# Side-chain edits in a minibinder for a BLUF domain-containing protein

Target, a BLUF domain-containing protein from Comamonadaceae: MLKRLIYGSRAVDANSTNLRAILTASRIGNPKAGITGALCLLDGVYMQYLEGDECAVEALYARIEVDARHRAPVVLDRTFIAVREFPEWSMALLAWDERIKAIMGLHGLRPPGSTPRDIAPDHAAAFFRALAATPNWVSL

Starting binder, 74 residues: SKEKEKVRKLMNLIKNFLENPAKTKEEKEEFKRKSEETLEMAKIIIEDYGIENPEEFRKEVMKEFDELVEKAFS

Predicted structure:
Amino acid sequence: MLKRLIYGSRAVDANSTNLRAILTASRIGNPKAGITGALCLLDGVYMQYLEGDECAVEALYARIEVDARHRAPVVLDRTFIAVREFPEWSMALLAWDERIKAIMGLHGLRPPGSTPRDIAPDHAAAFFRALAATPNWVSL
Amino acid sequence: SKEKEKVRKLMNLIKNFLENPAKTKEEKEEFKRKSEETLEMAKIIIEDYGIENPEEFRKEVMKEFDELVEKAFS
């Protein structure tokens, strides 16, 4: 049985090298631990979808919680799944425009009054799937 | 290369975003900030993902971005 964990955390700043460090750690470390998923930066929030063995996923999130590169991480979804959604790790850069704003609205977000960290738990996985289906999603 | 095509895709999204009519000063500044986020993403691809002559390509991309901002805020 696989575990899915989706979290959102604030980016320290818009031109931070923190995104680079997080992407590098994910590219190198996650495959070694059997973790797949996706990572994007949206509206000043790092959004990450993690999937894999329960112990590996929970250990990774525990390190994220104490990582100074992440500000105020919040778990958006934590559930058992049968099949990987992102079996070939997907790091994505997500360019914001009206299309992304519309998807946020369909999932109950009203920027600037809310951020992706405010997404309801039962919408979090669907939100990631919707973002991944846009041309704004640039897989790395 | 495929990596250069990803950067061009990001720059096209920036262009389309900045060329849309802005309504207020606040909206214009928001558009600029979001384009800067997308530009940072492009820089990561240029520097870390194996693009040939990354310094030269980064200069080209930065020049394009500066021109887009100048046009949008002139």

The target site combines hydrophobic residues (L19, L23, L41, L93, W96, V138, L140) with charged ones (R20, R27, D43). The binder's first helix lies against target V138 and A95–D97, while its second runs from target W96 and D43 toward R20.

All structures and binding outcomes here are computed, with no experimental measurements behind them. Each design is compared with the baseline, the best design so far.

## K34→L + Y49→R

What happens with leucine in helix 2 and arginine in the following loop?

Prediction: Binding is reduced. In the baseline, binder K34 forms a salt bridge with target D43, and binder Y49 rests against target R27 and L140. Arginine might repel target R27, but the complex cannot be modelled reliably enough to tell.

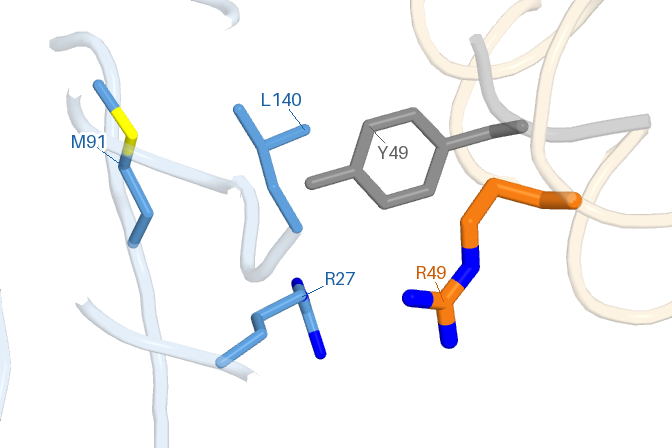
Y49→R near target R27, M91 and L140, with the old side chain gray, the new one orange and target residues blue. In every panel, a dashed line is a polar contact in that particular model; the discussion ignores those that don't recur across predictions.

## K34→F + Y49→G

How do phenylalanine and glycine fare at the same positions?

Prediction: Affinity is much lower. Glycine removes the ring that meets target R27 and L140, a plausible cost. With no dependable structure, however, neither edit can be singled out.

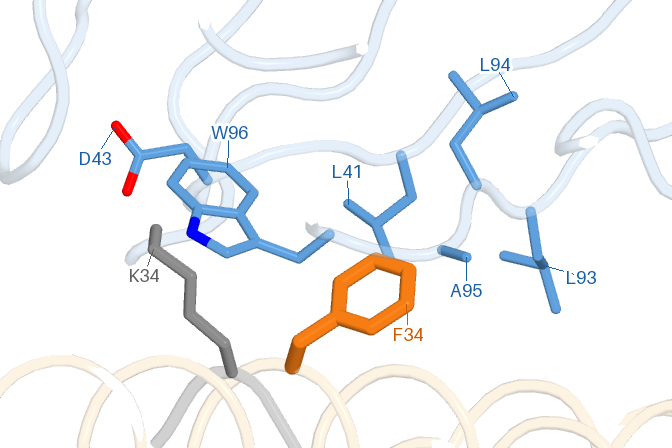
K34→F near target L41, D43 and W96.

## F31→Q

Does swapping a helix 2 ring for a polar amide matter?

Prediction: Binding is improved, and F31→Q enters the baseline. Neither side chain touches the target consistently in this comparison, so contacts do not explain the gain.

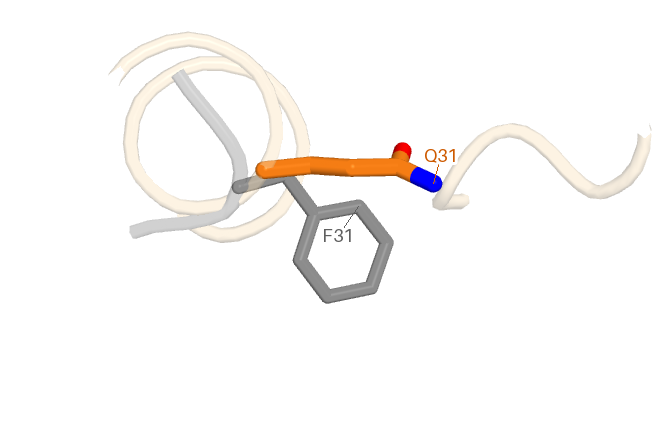
F31→Q, with no target residue close enough to draw.

## L10→K + I45→V

What follows from adding charge to helix 1 and trimming a helix 2 side chain?

Prediction: The design is far inferior by the score. Baseline L10 sits against target V138, and baseline I45 against target L93 and L140. The new binding geometry is uncertain, but either edit could weaken hydrophobic packing.

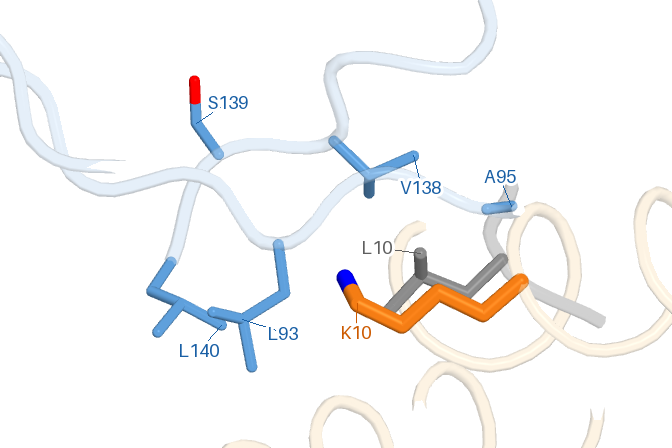
L10→K near target L93, V138 and L140.

## M41→F + I45→M

Are hydrophobic side chains interchangeable along helix 2?

Prediction: Affinity is lower. Binder position 41 keeps target L93 but trades L94 for L19. Binder position 45 loses target L140 and only grazes L93. Shape seems to matter as well as hydrophobicity.

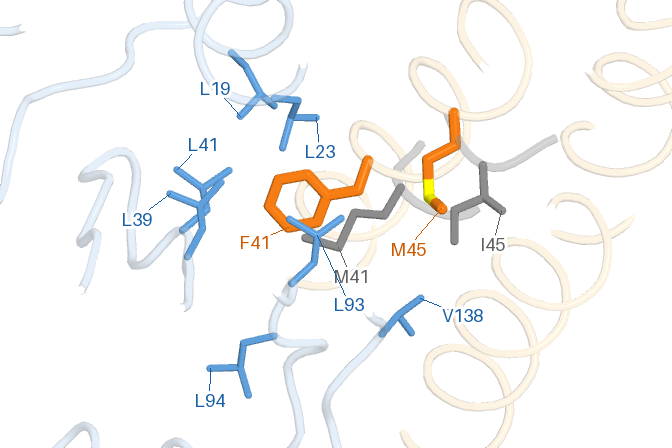
M41→F + I45→M among target L19, L93 and L94.

## F17→V + K34→G

What does shrinking a residue on each contacting helix do?

Prediction: Binding is greatly improved, and both edits are carried forward. Binder V17 still meets target W96 and D97, while binder G34 gives up the salt bridge to target D43 and only brushes W96.

Elsewhere, binder E27 and E30 gain salt bridges to target K101, and binder K9 gains a hydrogen bond to the backbone of target W137. Less bulk may let the helices settle differently, though the edits' contributions are not separated.

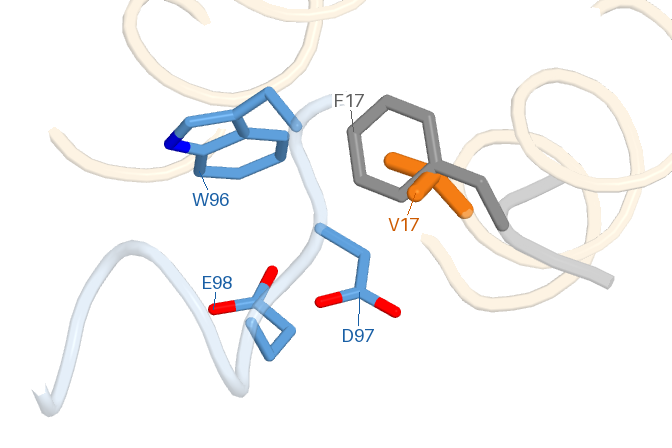
F17→V beside target W96, D97 and E98.

## K6→N + L13→I

How does helix 1 respond to asparagine and isoleucine?

Prediction: Affinity is higher, and both edits join the baseline. Binder N6 preserves lysine's contact with target V138 and its hydrogen bond to the S139 backbone, which binder K2 now also reaches. Binder I13 touches target A95 as well as N136. Together, these gains may outweigh binder E40's lost contacts with target N15 and S16.

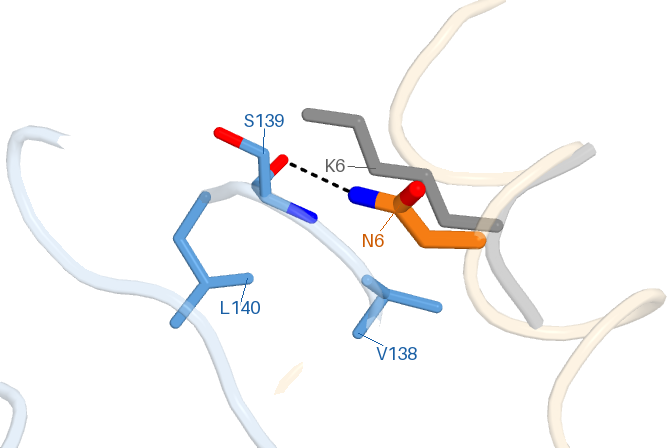
K6→N beside target V138, S139 and L140.

## K9→A + E37→S

What if two long, charged side chains become short and neutral?

Prediction: Binding is reduced. Hydrogen bonds to the target backbone disappear at P135 and W137 (from binder K9) and at D43 and G44 (from binder E37). Packing also thins, probably because the replacements lack reach.

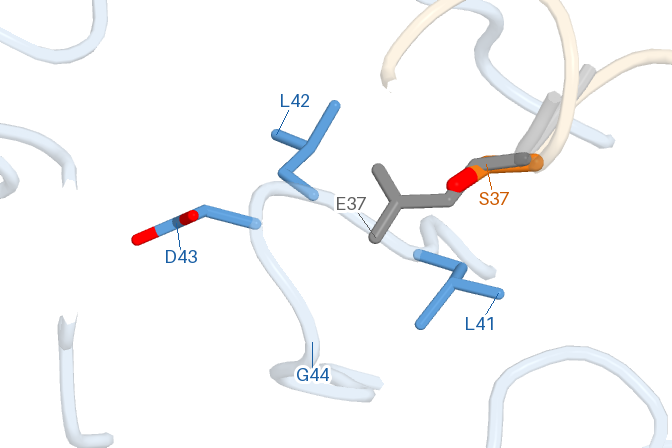
E37→S beside target L41, L42, D43 and G44.

## I13→K + Q31→F

What comes of lysine in helix 1 and phenylalanine back in helix 2?

Prediction: By the score, this pair is inferior. Binder K13 gains a hydrogen bond to the backbone of target P135, while binder K9 loses its bonds to target P135 and W137, suggesting that the lysines compete. Binder F31 also lacks glutamine's hydrogen bond to target E98.

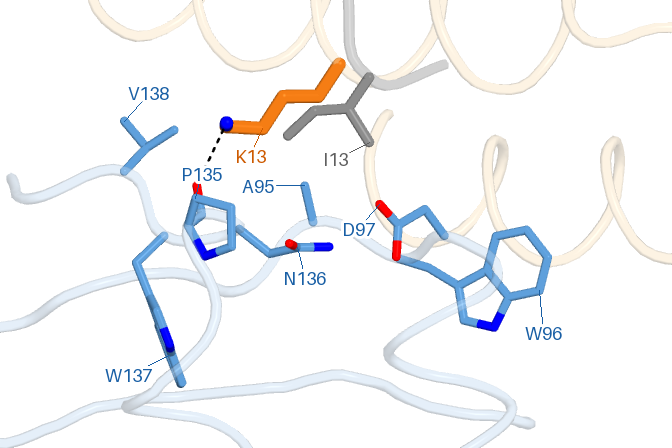
I13→K near target A95, P135, N136 and V138.

## Y49→M

How does methionine compare with the loop's tyrosine?

Prediction: Binding is essentially unchanged, and the baseline keeps Y49. Both side chains lie against target R27 and L140, so an aromatic ring appears optional.

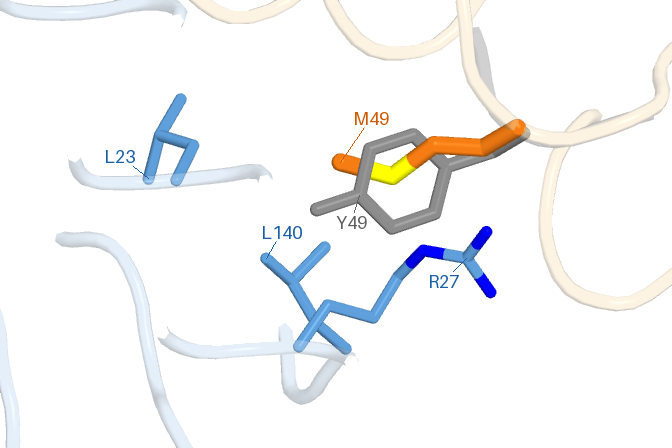
Y49→M beside target L23, R27 and L140.

## E37→F

What does a ring do in place of this helix 2 glutamate?

Prediction: Affinity is lower. Phenylalanine touches target A14 and L41, but loses L42 and the hydrogen bonds to the D43 and G44 backbone. Binder T38 also loses its bond to the backbone of target W96. The new packing apparently cannot compensate.

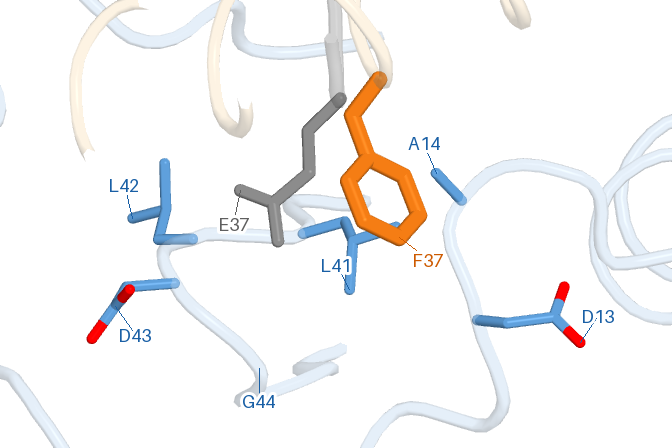
E37→F near target A14, L41, D43 and G44.

## I13→L + M41→V

How much do two swaps among hydrophobic residues matter?

Prediction: Binding is sharply reduced. Binder L13 keeps isoleucine's partners, but the shorter V41 loses target L94. Binder K2 also loses its bond to target S139, and binder E30 its packing against target W96 and P111. Lost reach at position 41 is a plausible cause, though it is not isolated.

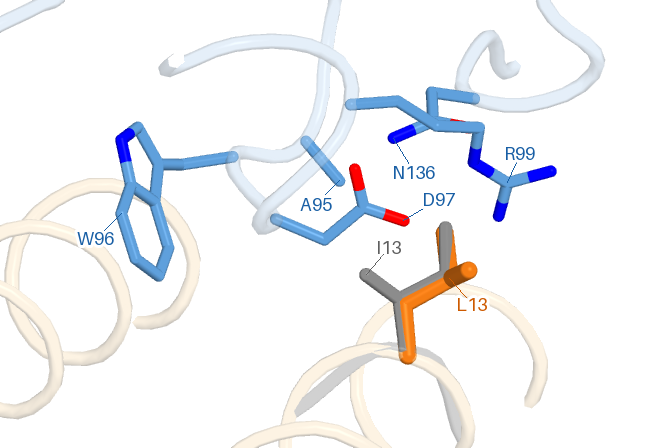
I13→L near target A95, W96 and N136.

## Q31→F

What does restoring this phenylalanine do on its own?

Prediction: The design is inferior by the score. The ring touches target W96 and E98 but cannot replace glutamine's hydrogen bond to E98. Salt bridges from binder E27 and R33 to target K101 and D43 also vanish, although binder N20 gains a bond to target E98. A polar amide seems better suited beside this acidic residue.

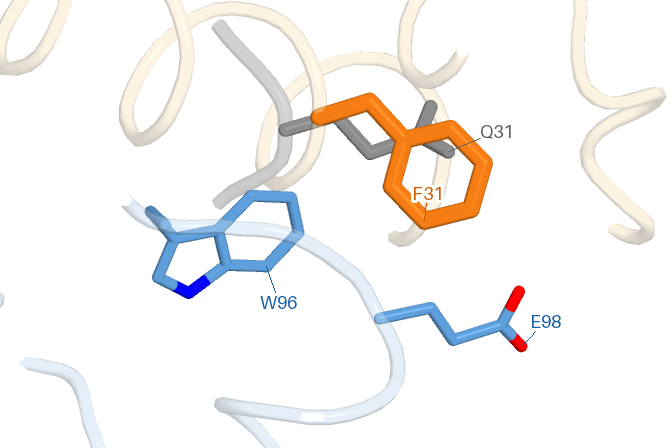
Q31→F beside target W96 and E98.

## I13→K + E37→M

What if lysine at position 13 is paired with methionine at 37?

Prediction: Affinity is far lower. Binder K13 again bonds to target P135 as binder K9 loses its backbone partners. Binder M37 lies against target L41, L42 and D43 without glutamate's hydrogen bonds. Losses on both helices probably add up.

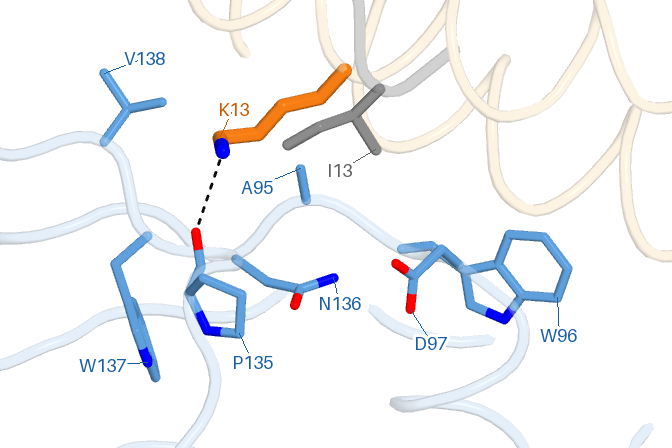
I13→K near target P135, N136 and W137.

## G34→Y + E37→I

How do tyrosine and isoleucine work one helical turn apart?

Prediction: Binding is about the same, and the baseline stands. Binder I37 loses glutamate's backbone bonds, but binder Y34 supplies one to target D43 and nestles against L42 and W96. Tyrosine may offset the loss, which suggests position 34 need not always be small.

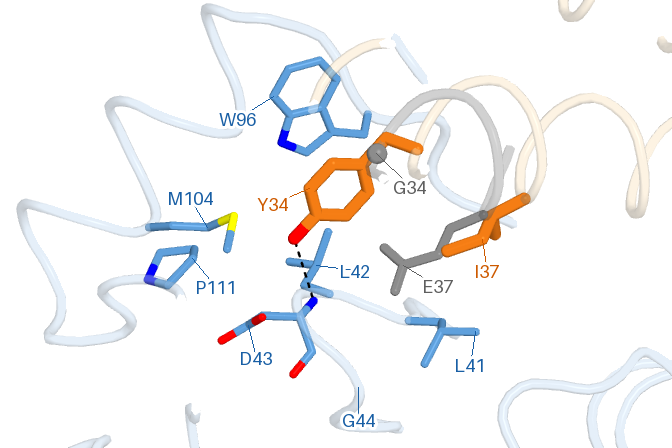
G34→Y + E37→I among target L41, L42, D43 and W96.

## V17→F + F73→M

What happens with phenylalanine back in helix 1 and methionine in helix 3?

Prediction: Binding is strongly reduced. Binder F17 adds contact with target E98, but binder Q31 loses its packing against target W96, and binder E27 its salt bridge to target K101. The ring may crowd this patch. Binder position 73 has no lasting target contact either way, though an effect on the fold remains possible.

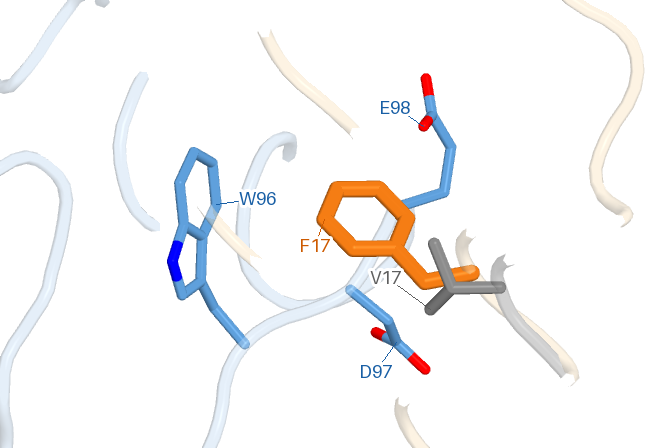
V17→F beside target W96, D97 and E98.

## K6→N + L13→I + F17→V + F31→Q + K34→G

The best design overall carries these five edits, and its predicted affinity is much higher than the starting binder's.

Final sequence: SKEKENVRKLMNIIKNVLENPAKTKEEKEEQKRGSEETLEMAKIIIEDYGIENPEEFRKEVMKEFDELVEKAFS

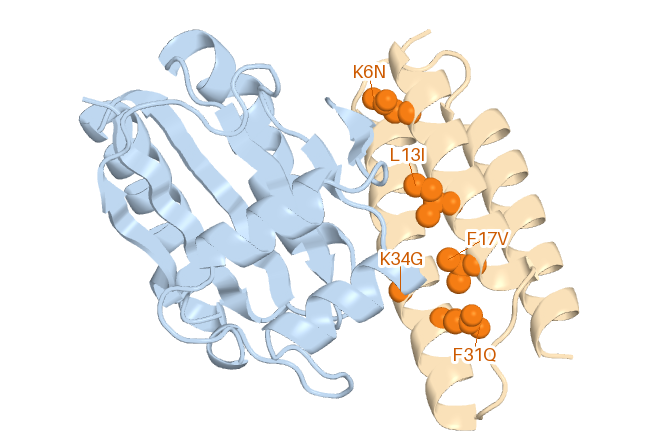
The final complex, with the target pale blue, the binder pale orange and side chains that differ from the start as orange spheres.

## What this target wants

The predictions favor hydrophobic side chains of the right shape: binder L10 against target V138, I13 against target A95, and M41 against target L93 and L94. Binder I44 and I45 extend this surface to target L19, L23 and L140, and position 49 accepts tyrosine or methionine.

Around target W96, they favor binder V17 together with G34, plus polar Q31. They also favor side chains that hydrogen-bond to the target backbone, notably binder N6, K9 and E37, although Y34 with I37 is a comparable alternative. In the model, binder E27 and E30 pair with target K101, and binder E47 and D48 with target R20, but no edit tests them.

The predictions argue against phenylalanine at binder positions 31 or 37, and against removing backbone hydrogen bonds without replacement. Paired edits also suggest avoiding lysine at 10 or 13, a bulky ring at 17, valine or phenylalanine at 41, and glycine or arginine at 49.